# Substitutions in a minibinder against an ABM domain-containing protein

The target is an ABM domain-containing protein from Alphaproteobacteria.

Target sequence: MGNYFISAGIELQQGADRTRAETELRRLVAETRHEPGCNFFEIRQNLQDPDKFTLWESWSDKDALAAHFEMPHTKAYLALNLTQVSYIEELSEIGTGEPGER

Starting binder: SDAKSKRKARKTLRKLRRKIRKLRRKIRKVRRKIRKNRGSKKLKKYIKKFRKLRRKLNAAQTRALYLAVIYFGAKSAEEIAALYAAGF

Predicted complex (target, then binder):
Amino acid sequence: MGNYFISAGIELQQGADRTRAETELRRLVAETRHEPGCNFFEIRQNLQDPDKFTLWESWSDKDALAAHFEMPHTKAYLALNLTQVSYIEELSEIGTGEPGER
Amino acid sequence: SDAKSKRKARKTLRKLRRKIRKLRRKIRKVRRKIRKNRGSKKLKKYIKKFRKLRRKLNAAQTRALYLAVIYFGAKSAEEIAALYAAGF
């Protein structure tokens, strides 16, 4: 079982309904957890700026994360245009990552 | 394996970039129509079309961004911003 870690930031689109985004993000978490390649998928809301959310994710491999974007629940969420990505970080266990492994 | 996944990702990215370019052209056209029709009964129709196109653009851009990060290692905030500027 491989571990591919992602930390990402998203933020509410200008003019989007925050309460709607909160509801739809909860749905996205609930549905994503059932994907075969998802080890965990969590979203937390920023206490200083409630329009910002942090995603903490683990996938069996890069292909599992790529497959996540083909899932109906993911496509449905993205089509609502409620949030946009601010940053994405690929992570490893401490001391196990290799620069330039590609 | 990894080499096969990179080739598939590159092919998908090319398709997504073409889709994003087309969407951006349609958005520019609709924005011009909005400007020309500010006093018109058609304004609401063009604003609705603009929003629909922006939703499709967001979905395509997010997919392309993740593929670029996953398979080609764009990791810094500056690199992610550069991908957006380059048409993602």

All structures and binding outcomes here are computed predictions, not measurements.

## R63->V + Y66->E

Problem: Binder R63 forms a salt bridge with target E70, and binder Y66 rests against target L65, F69 and I88. Does R63->V + Y66->E help or harm predicted binding?

Solution: It harms it greatly, and no reliable bound structure emerges. Losing the salt bridge and placing a carboxylate among hydrophobic residues could both contribute.

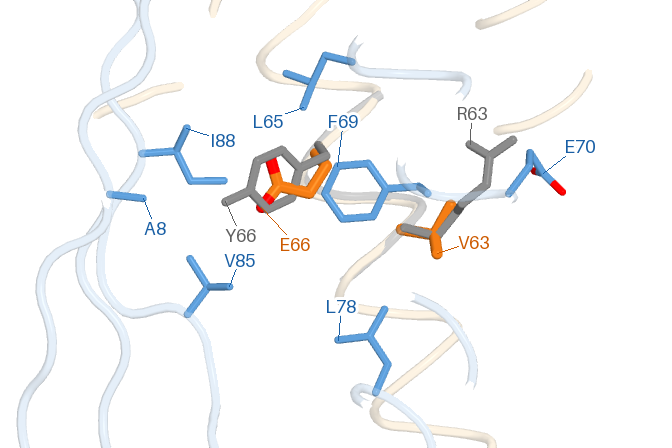
Y66->E + R63->V, with old side chains gray, new ones orange and target residues, including L65, F69, E70 and I88, blue. Each close-up shows one of several predicted models, with close polar atoms joined by dashes; a bond that most other predictions lack is treated as absent in the text.

## R55->Y + N58->Q + L65->F

Problem: Binder R55 touches target A79, L80 and N81; binder N58 hydrogen-bonds to the target's L78 backbone; binder L65 meets target V85 and I88. Is R55->Y + N58->Q + L65->F predicted to make binding tighter or looser?

Solution: Much looser. The binder cannot be placed with confidence, and no single substitution can be blamed.

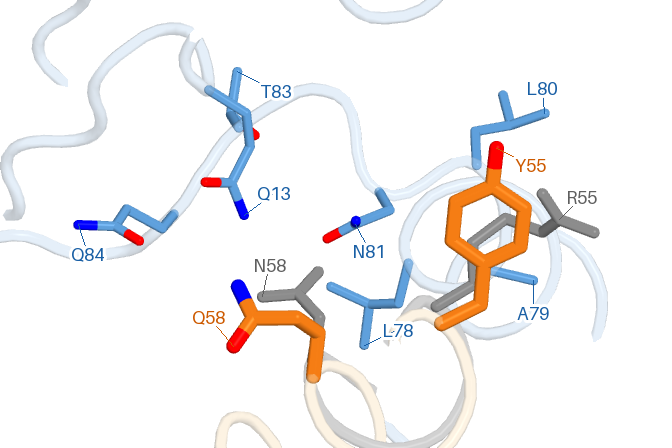
N58->Q + R55->Y near target L78, A79, L80 and N81.

## A59->W + T62->F + Y71->H

Problem: Binder A59 and T62 touch target L78, while binder Y71 hydrogen-bonds to target D63. Suppose A59->W + T62->F + Y71->H is introduced. What happens to binding?

Solution: It is predicted to weaken sharply, leaving the complex uncertain. Two large rings may crowd target L78, though this step does not isolate them.

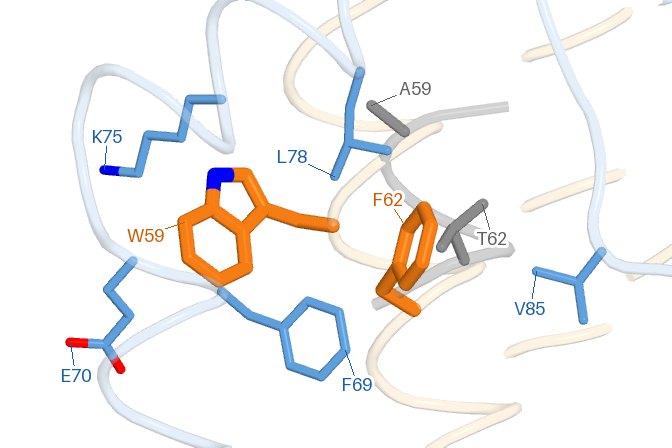
T62->F + A59->W near target F69, K75 and L78.

## S5->E + V69->E + I70->M

Problem: Binder S5 grazes target D63, binder V69 meets target I88 and E90, and binder I70 lies against target K62, L65 and A66. Is S5->E + V69->E + I70->M a stronger or weaker binder in the model?

Solution: Far weaker, with no dependable binding geometry. The new glutamates may repel target D63 and E90.

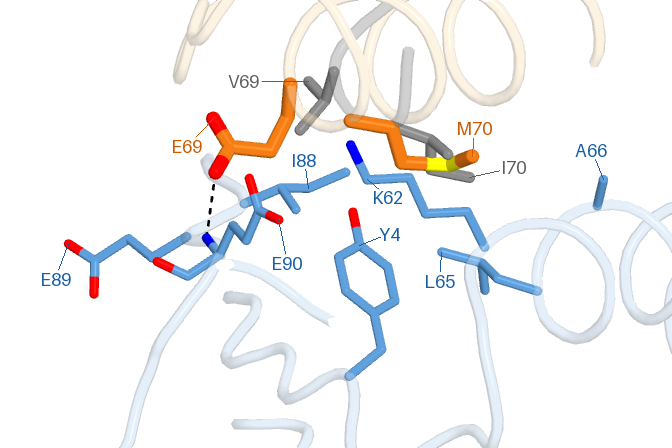
I70->M + V69->E near target K62, L65, I88 and E90.

## A59->L

Problem: The working design is still the starting sequence, whose A59 touches target L78. Does A59->L retain, exceed or fall short of its predicted binding?

Solution: It far exceeds it and becomes the working design. Leucine keeps the contact with target L78 and reaches target K75, probably burying more nonpolar surface. That apparently outweighs binder R63 now lying near the like charge of target K75.

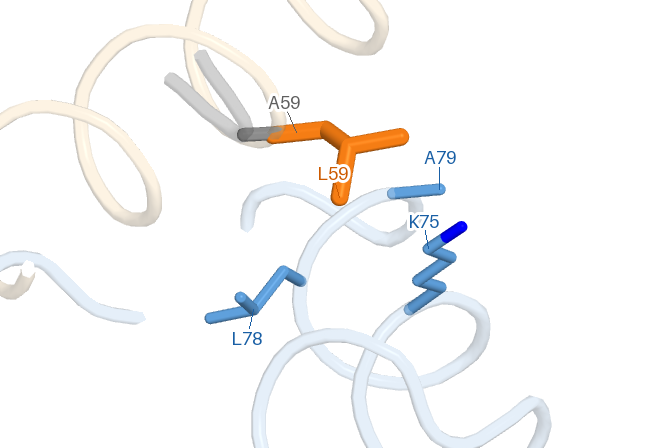
A59->L beside target K75, L78 and A79.

## R55->V + Y71->G

Problem: Binder R55 touches target A79 and L80; binder Y71 hydrogen-bonds to target D63 and leans on A66. Does R55->V + Y71->G help or harm modelled binding?

Solution: It harms it. Valine keeps only target A79, and glycine makes no lasting contact. Binder I70 also loses its backbone hydrogen bond to target K62, while binder D2 gains a salt bridge there. Removing the tyrosine may let the binder shift.

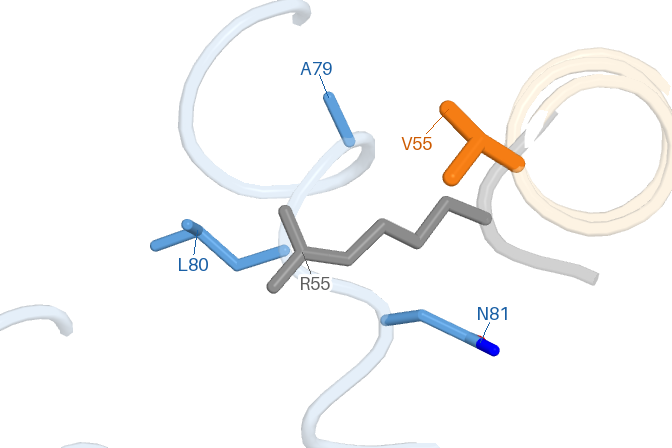
R55->V beside target A79, L80 and N81.

## L67->K + Y71->Q

Problem: Binder L67 has no persistent partner, whereas binder Y71 engages target D63 and A66. Is predicted binding tighter or looser with L67->K + Y71->Q?

Solution: Much looser. Neither new residue holds a contact, although binder A74 gains a backbone hydrogen bond to target E90. Losing the tyrosine is again a plausible cause, but the lysine may share responsibility.

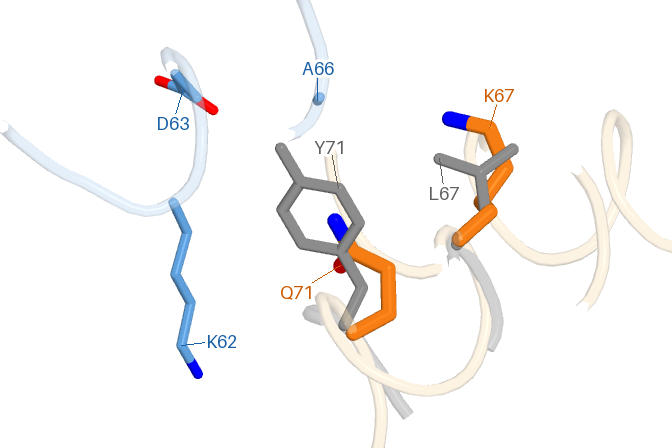
Y71->Q + L67->K near target K62, D63 and A66.

## S5->T + R55->V + Y66->I

Problem: Binder S5 hydrogen-bonds to target D63, binder R55 touches target A79 and L80, and binder Y66 spans target F69 and I88. What would S5->T + R55->V + Y66->I do to binding?

Solution: It is expected to weaken greatly. Threonine loses target D63, valine touches target A79 and N81, and isoleucine reaches only target F69. It may be too short to span the hydrophobic patch.

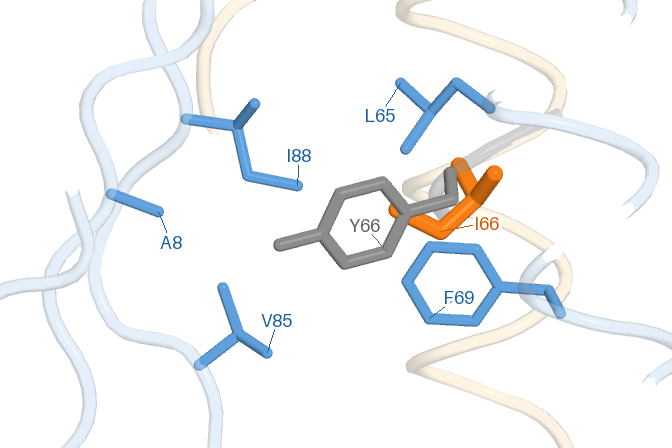
Y66->I near target L65, F69 and I88.

## R54->A + N58->S

Problem: Binder R54 brushes target N81; binder N58 touches it too and bonds to the target's L78 backbone. Is R54->A + N58->S predicted to be stronger or weaker than the working design?

Solution: Weaker. Serine keeps those contacts and adds a hydrogen bond to target N81, which alanine still brushes. The contacts do not explain the loss.

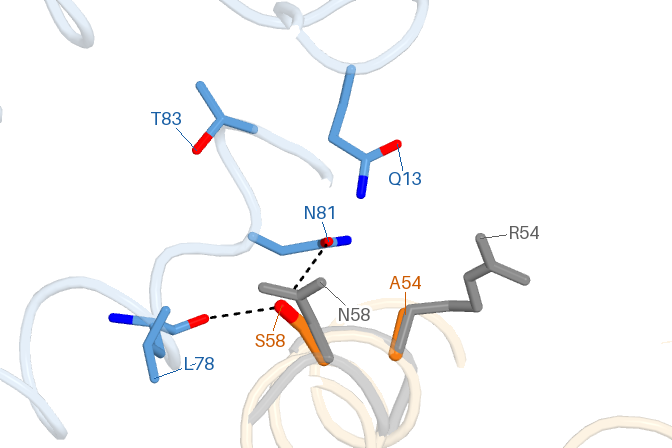
N58->S + R54->A near target L78, N81 and T83.

## R55->F + N58->T + T62->V

Problem: Binder R55, N58 and T62 together cover target L78 through N81. Does R55->F + N58->T + T62->V retain, exceed or fall short of the working design's computed binding?

Solution: It falls far short, without a trustworthy bound arrangement. Threonine may fail to reproduce asparagine's hydrogen bond to the target backbone, though the effects cannot be separated.

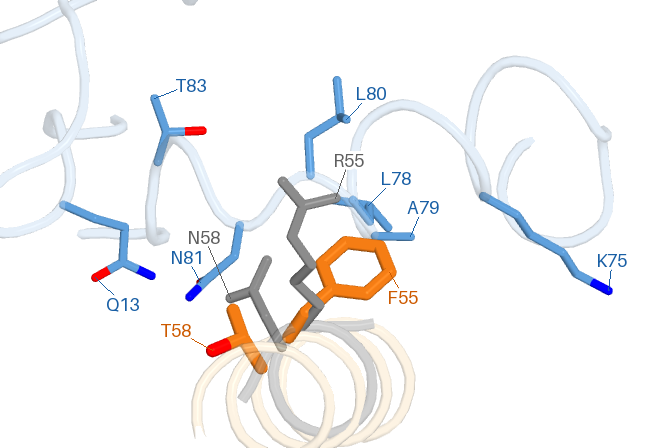
R55->F + N58->T, overlaid on the earlier design's pose, near target L78, A79 and N81.

## L65->F

Problem: Binder L65 sits against target strand residues V85 and I88. Does L65->F help or harm predicted binding?

Solution: It harms it. Phenylalanine touches the same residues, so the contacts offer no clear reason.

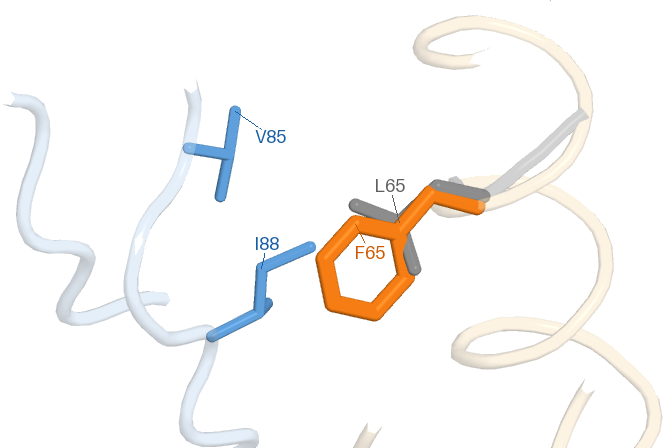
L65->F beside target V85 and I88.

## Y84->M

Problem: Binder Y84, on the third helix, only skims target Q84 and V85. Does Y84->M make modelled binding tighter or looser?

Solution: Neither; predicted affinity is about the same, and tyrosine stays. Methionine skims target V85, suggesting that this peripheral position contributes little.

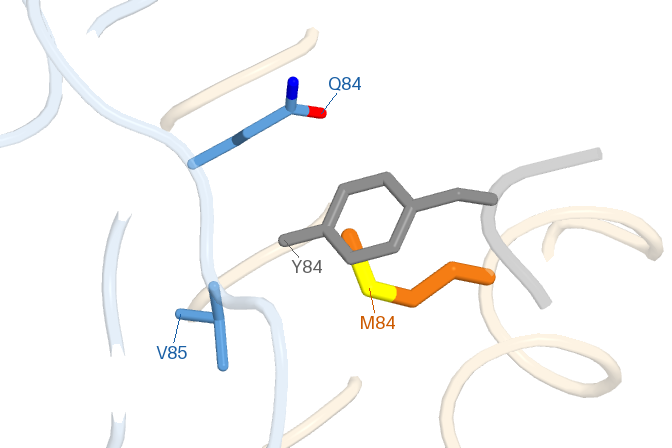
Y84->M beside target Q84 and V85.

## F50->L + R55->G + L65->F

Problem: Binder F50 has no stable target contact, binder R55 touches target A79 and L80, and binder L65 meets target V85 and I88. Suppose F50->L + R55->G + L65->F is introduced. How does binding respond?

Solution: It is predicted to improve, and all three substitutions join the working design. Leucine makes no lasting contact, glycine grazes the target, and phenylalanine keeps the same partners. Binder N58 gains a hydrogen bond to the target's T83 backbone, binder T62 reaches target F69, and binder R63 no longer sits near target K75.

Removing the long arginine may let the helix settle differently. Since L65->F alone lowers predicted binding, the other substitutions either offset its cost or change its fit.

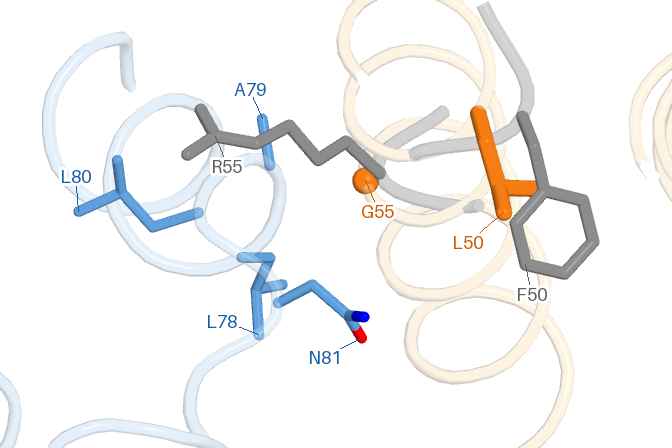
R55->G + F50->L, shown with target L78, A79, L80 and N81.

## S5->K + T62->M + I70->N

Problem: Binder S5 bonds to target D63, binder T62 touches target F69 and L78, and binder I70 rests on target K62 and L65. Is S5->K + T62->M + I70->N a stronger or weaker binder in the model?

Solution: Far weaker, and its placement is unreliable. One possible cause is putting polar asparagine where isoleucine supplies nonpolar packing.

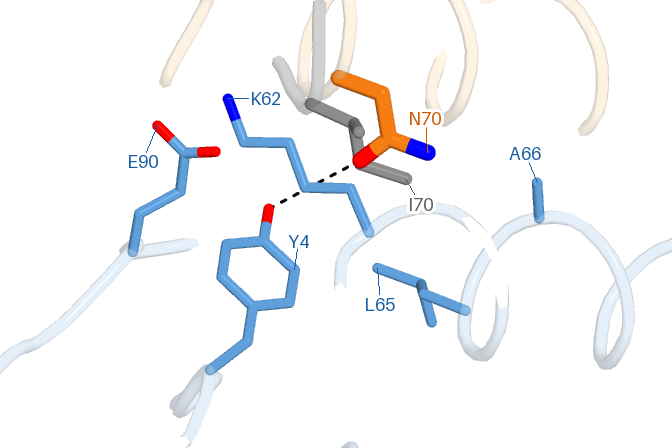
I70->N near target Y4, K62, L65 and A66.

## N58->V + R63->Y + I70->E

Problem: Binder N58 bonds to the target backbone at L78 and T83, binder R63 engages target F69 and E70, and binder I70 meets target K62 and L65. Does N58->V + R63->Y + I70->E retain, exceed or fall short of the working design's predicted binding?

Solution: It falls far short, yielding no convincing complex. Valine's side chain cannot hydrogen-bond, and burying glutamate is probably costly.

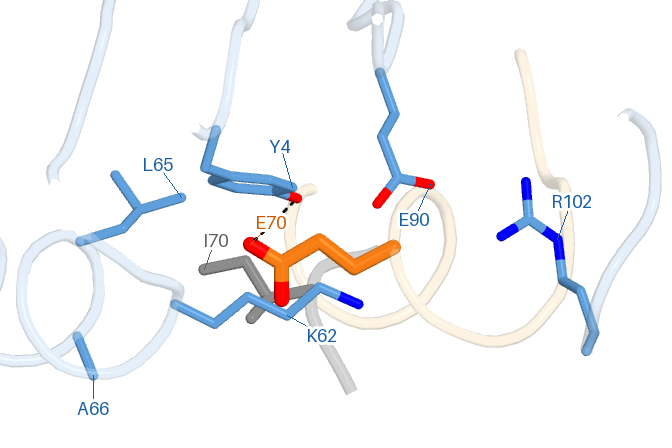
I70->E near target Y4, K62, L65 and E90.

## N58->V + F65->K

Problem: Binder N58 bonds to the backbone of target L78 and T83, and binder F65 covers target V85 and I88. Does N58->V + F65->K help or harm computed binding?

Solution: It harms it. Valine touches only target N81, and lysine only target I88. Lost hydrogen bonds and reduced hydrophobic packing could both matter.

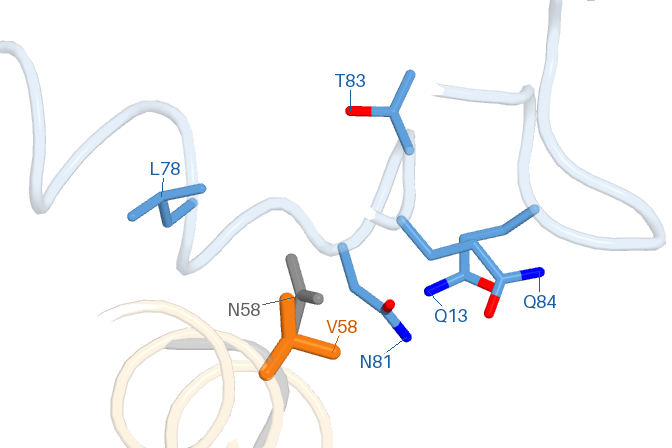
N58->V near target L78, N81 and T83.

## I70->F

Problem: Binder I70 touches target K62 and L65, and its backbone hydrogen-bonds to that lysine. Is I70->F predicted to bind more tightly or more loosely?

Solution: More loosely. The ring keeps those contacts and adds target I6, while binder Y66 gains a hydrogen bond to target E57. However, binder L59, V69 and Y71 lose interactions with target K75, E90 and D63, respectively. The extra bulk may displace the helix.

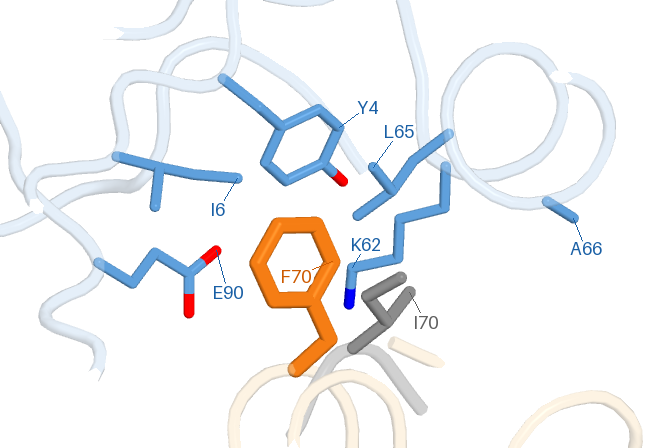
I70->F near target I6, K62 and L65.

## R54->K + R63->H

Problem: Binder R54 brushes target N81, while binder R63 touches target F69 and forms a salt bridge with E70. What would R54->K + R63->H do to binding?

Solution: It is predicted to improve, and both substitutions are kept. Lysine still brushes target N81, and histidine keeps target F69 without the salt bridge. Binder T62 also loses target F69, so the contacts leave the gain unexplained.

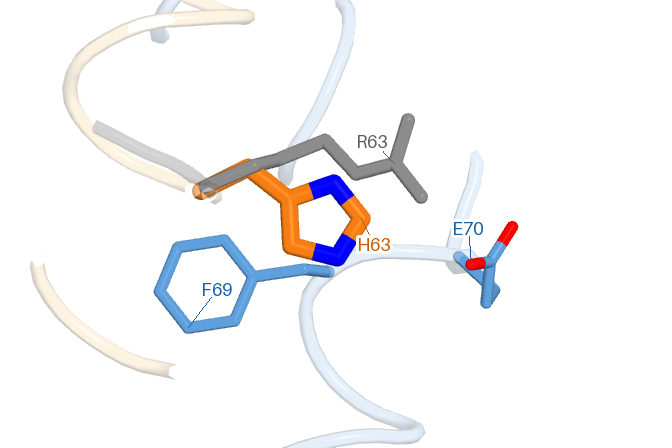
R63->H beside target F69 and E70.

## What the target wants from a binder

The best design carries F50->L + R54->K + R55->G + A59->L + R63->H + L65->F and is predicted to bind far better than the start.

Final binder: SDAKSKRKARKTLRKLRRKIRKLRRKIRKVRRKIRKNRGSKKLKKYIKKLRKLKGKLNLAQTHAFYLAVIYFGAKSAEEIAALYAAGF

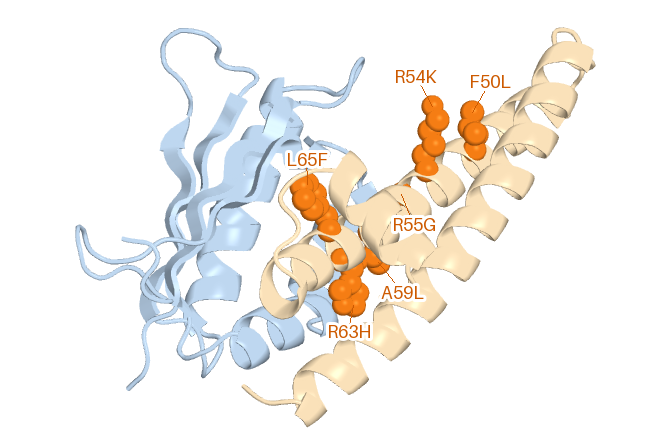
The final complex, with the target pale blue, the binder pale orange and side chains that differ from the start as orange spheres.

The binder's second helix carries most of the interface. The predictions most clearly favor leucine at binder position 59, against target K75 and L78. They also prefer isoleucine to phenylalanine at binder position 70, beside target K62 and L65.

Combined substitutions suggest keeping binder N58 for hydrogen bonds to the target backbone, compact T62 against target L78, aromatic Y66 across target L65, F69 and I88, nonpolar V69 against target I88, and S5 and Y71 as hydrogen-bond partners for target D63. Binder position 65 appears to suit a hydrophobic residue, with phenylalanine favored only alongside F50->L + R55->G. Binder R55 and the salt bridge to target E70 seem dispensable.

The predictions disfavor variants with charges at binder positions 65, 66, 69 or 70, large rings at both 59 and 62, or a replacement for binder Y71, although each of these warnings comes from substitutions made together.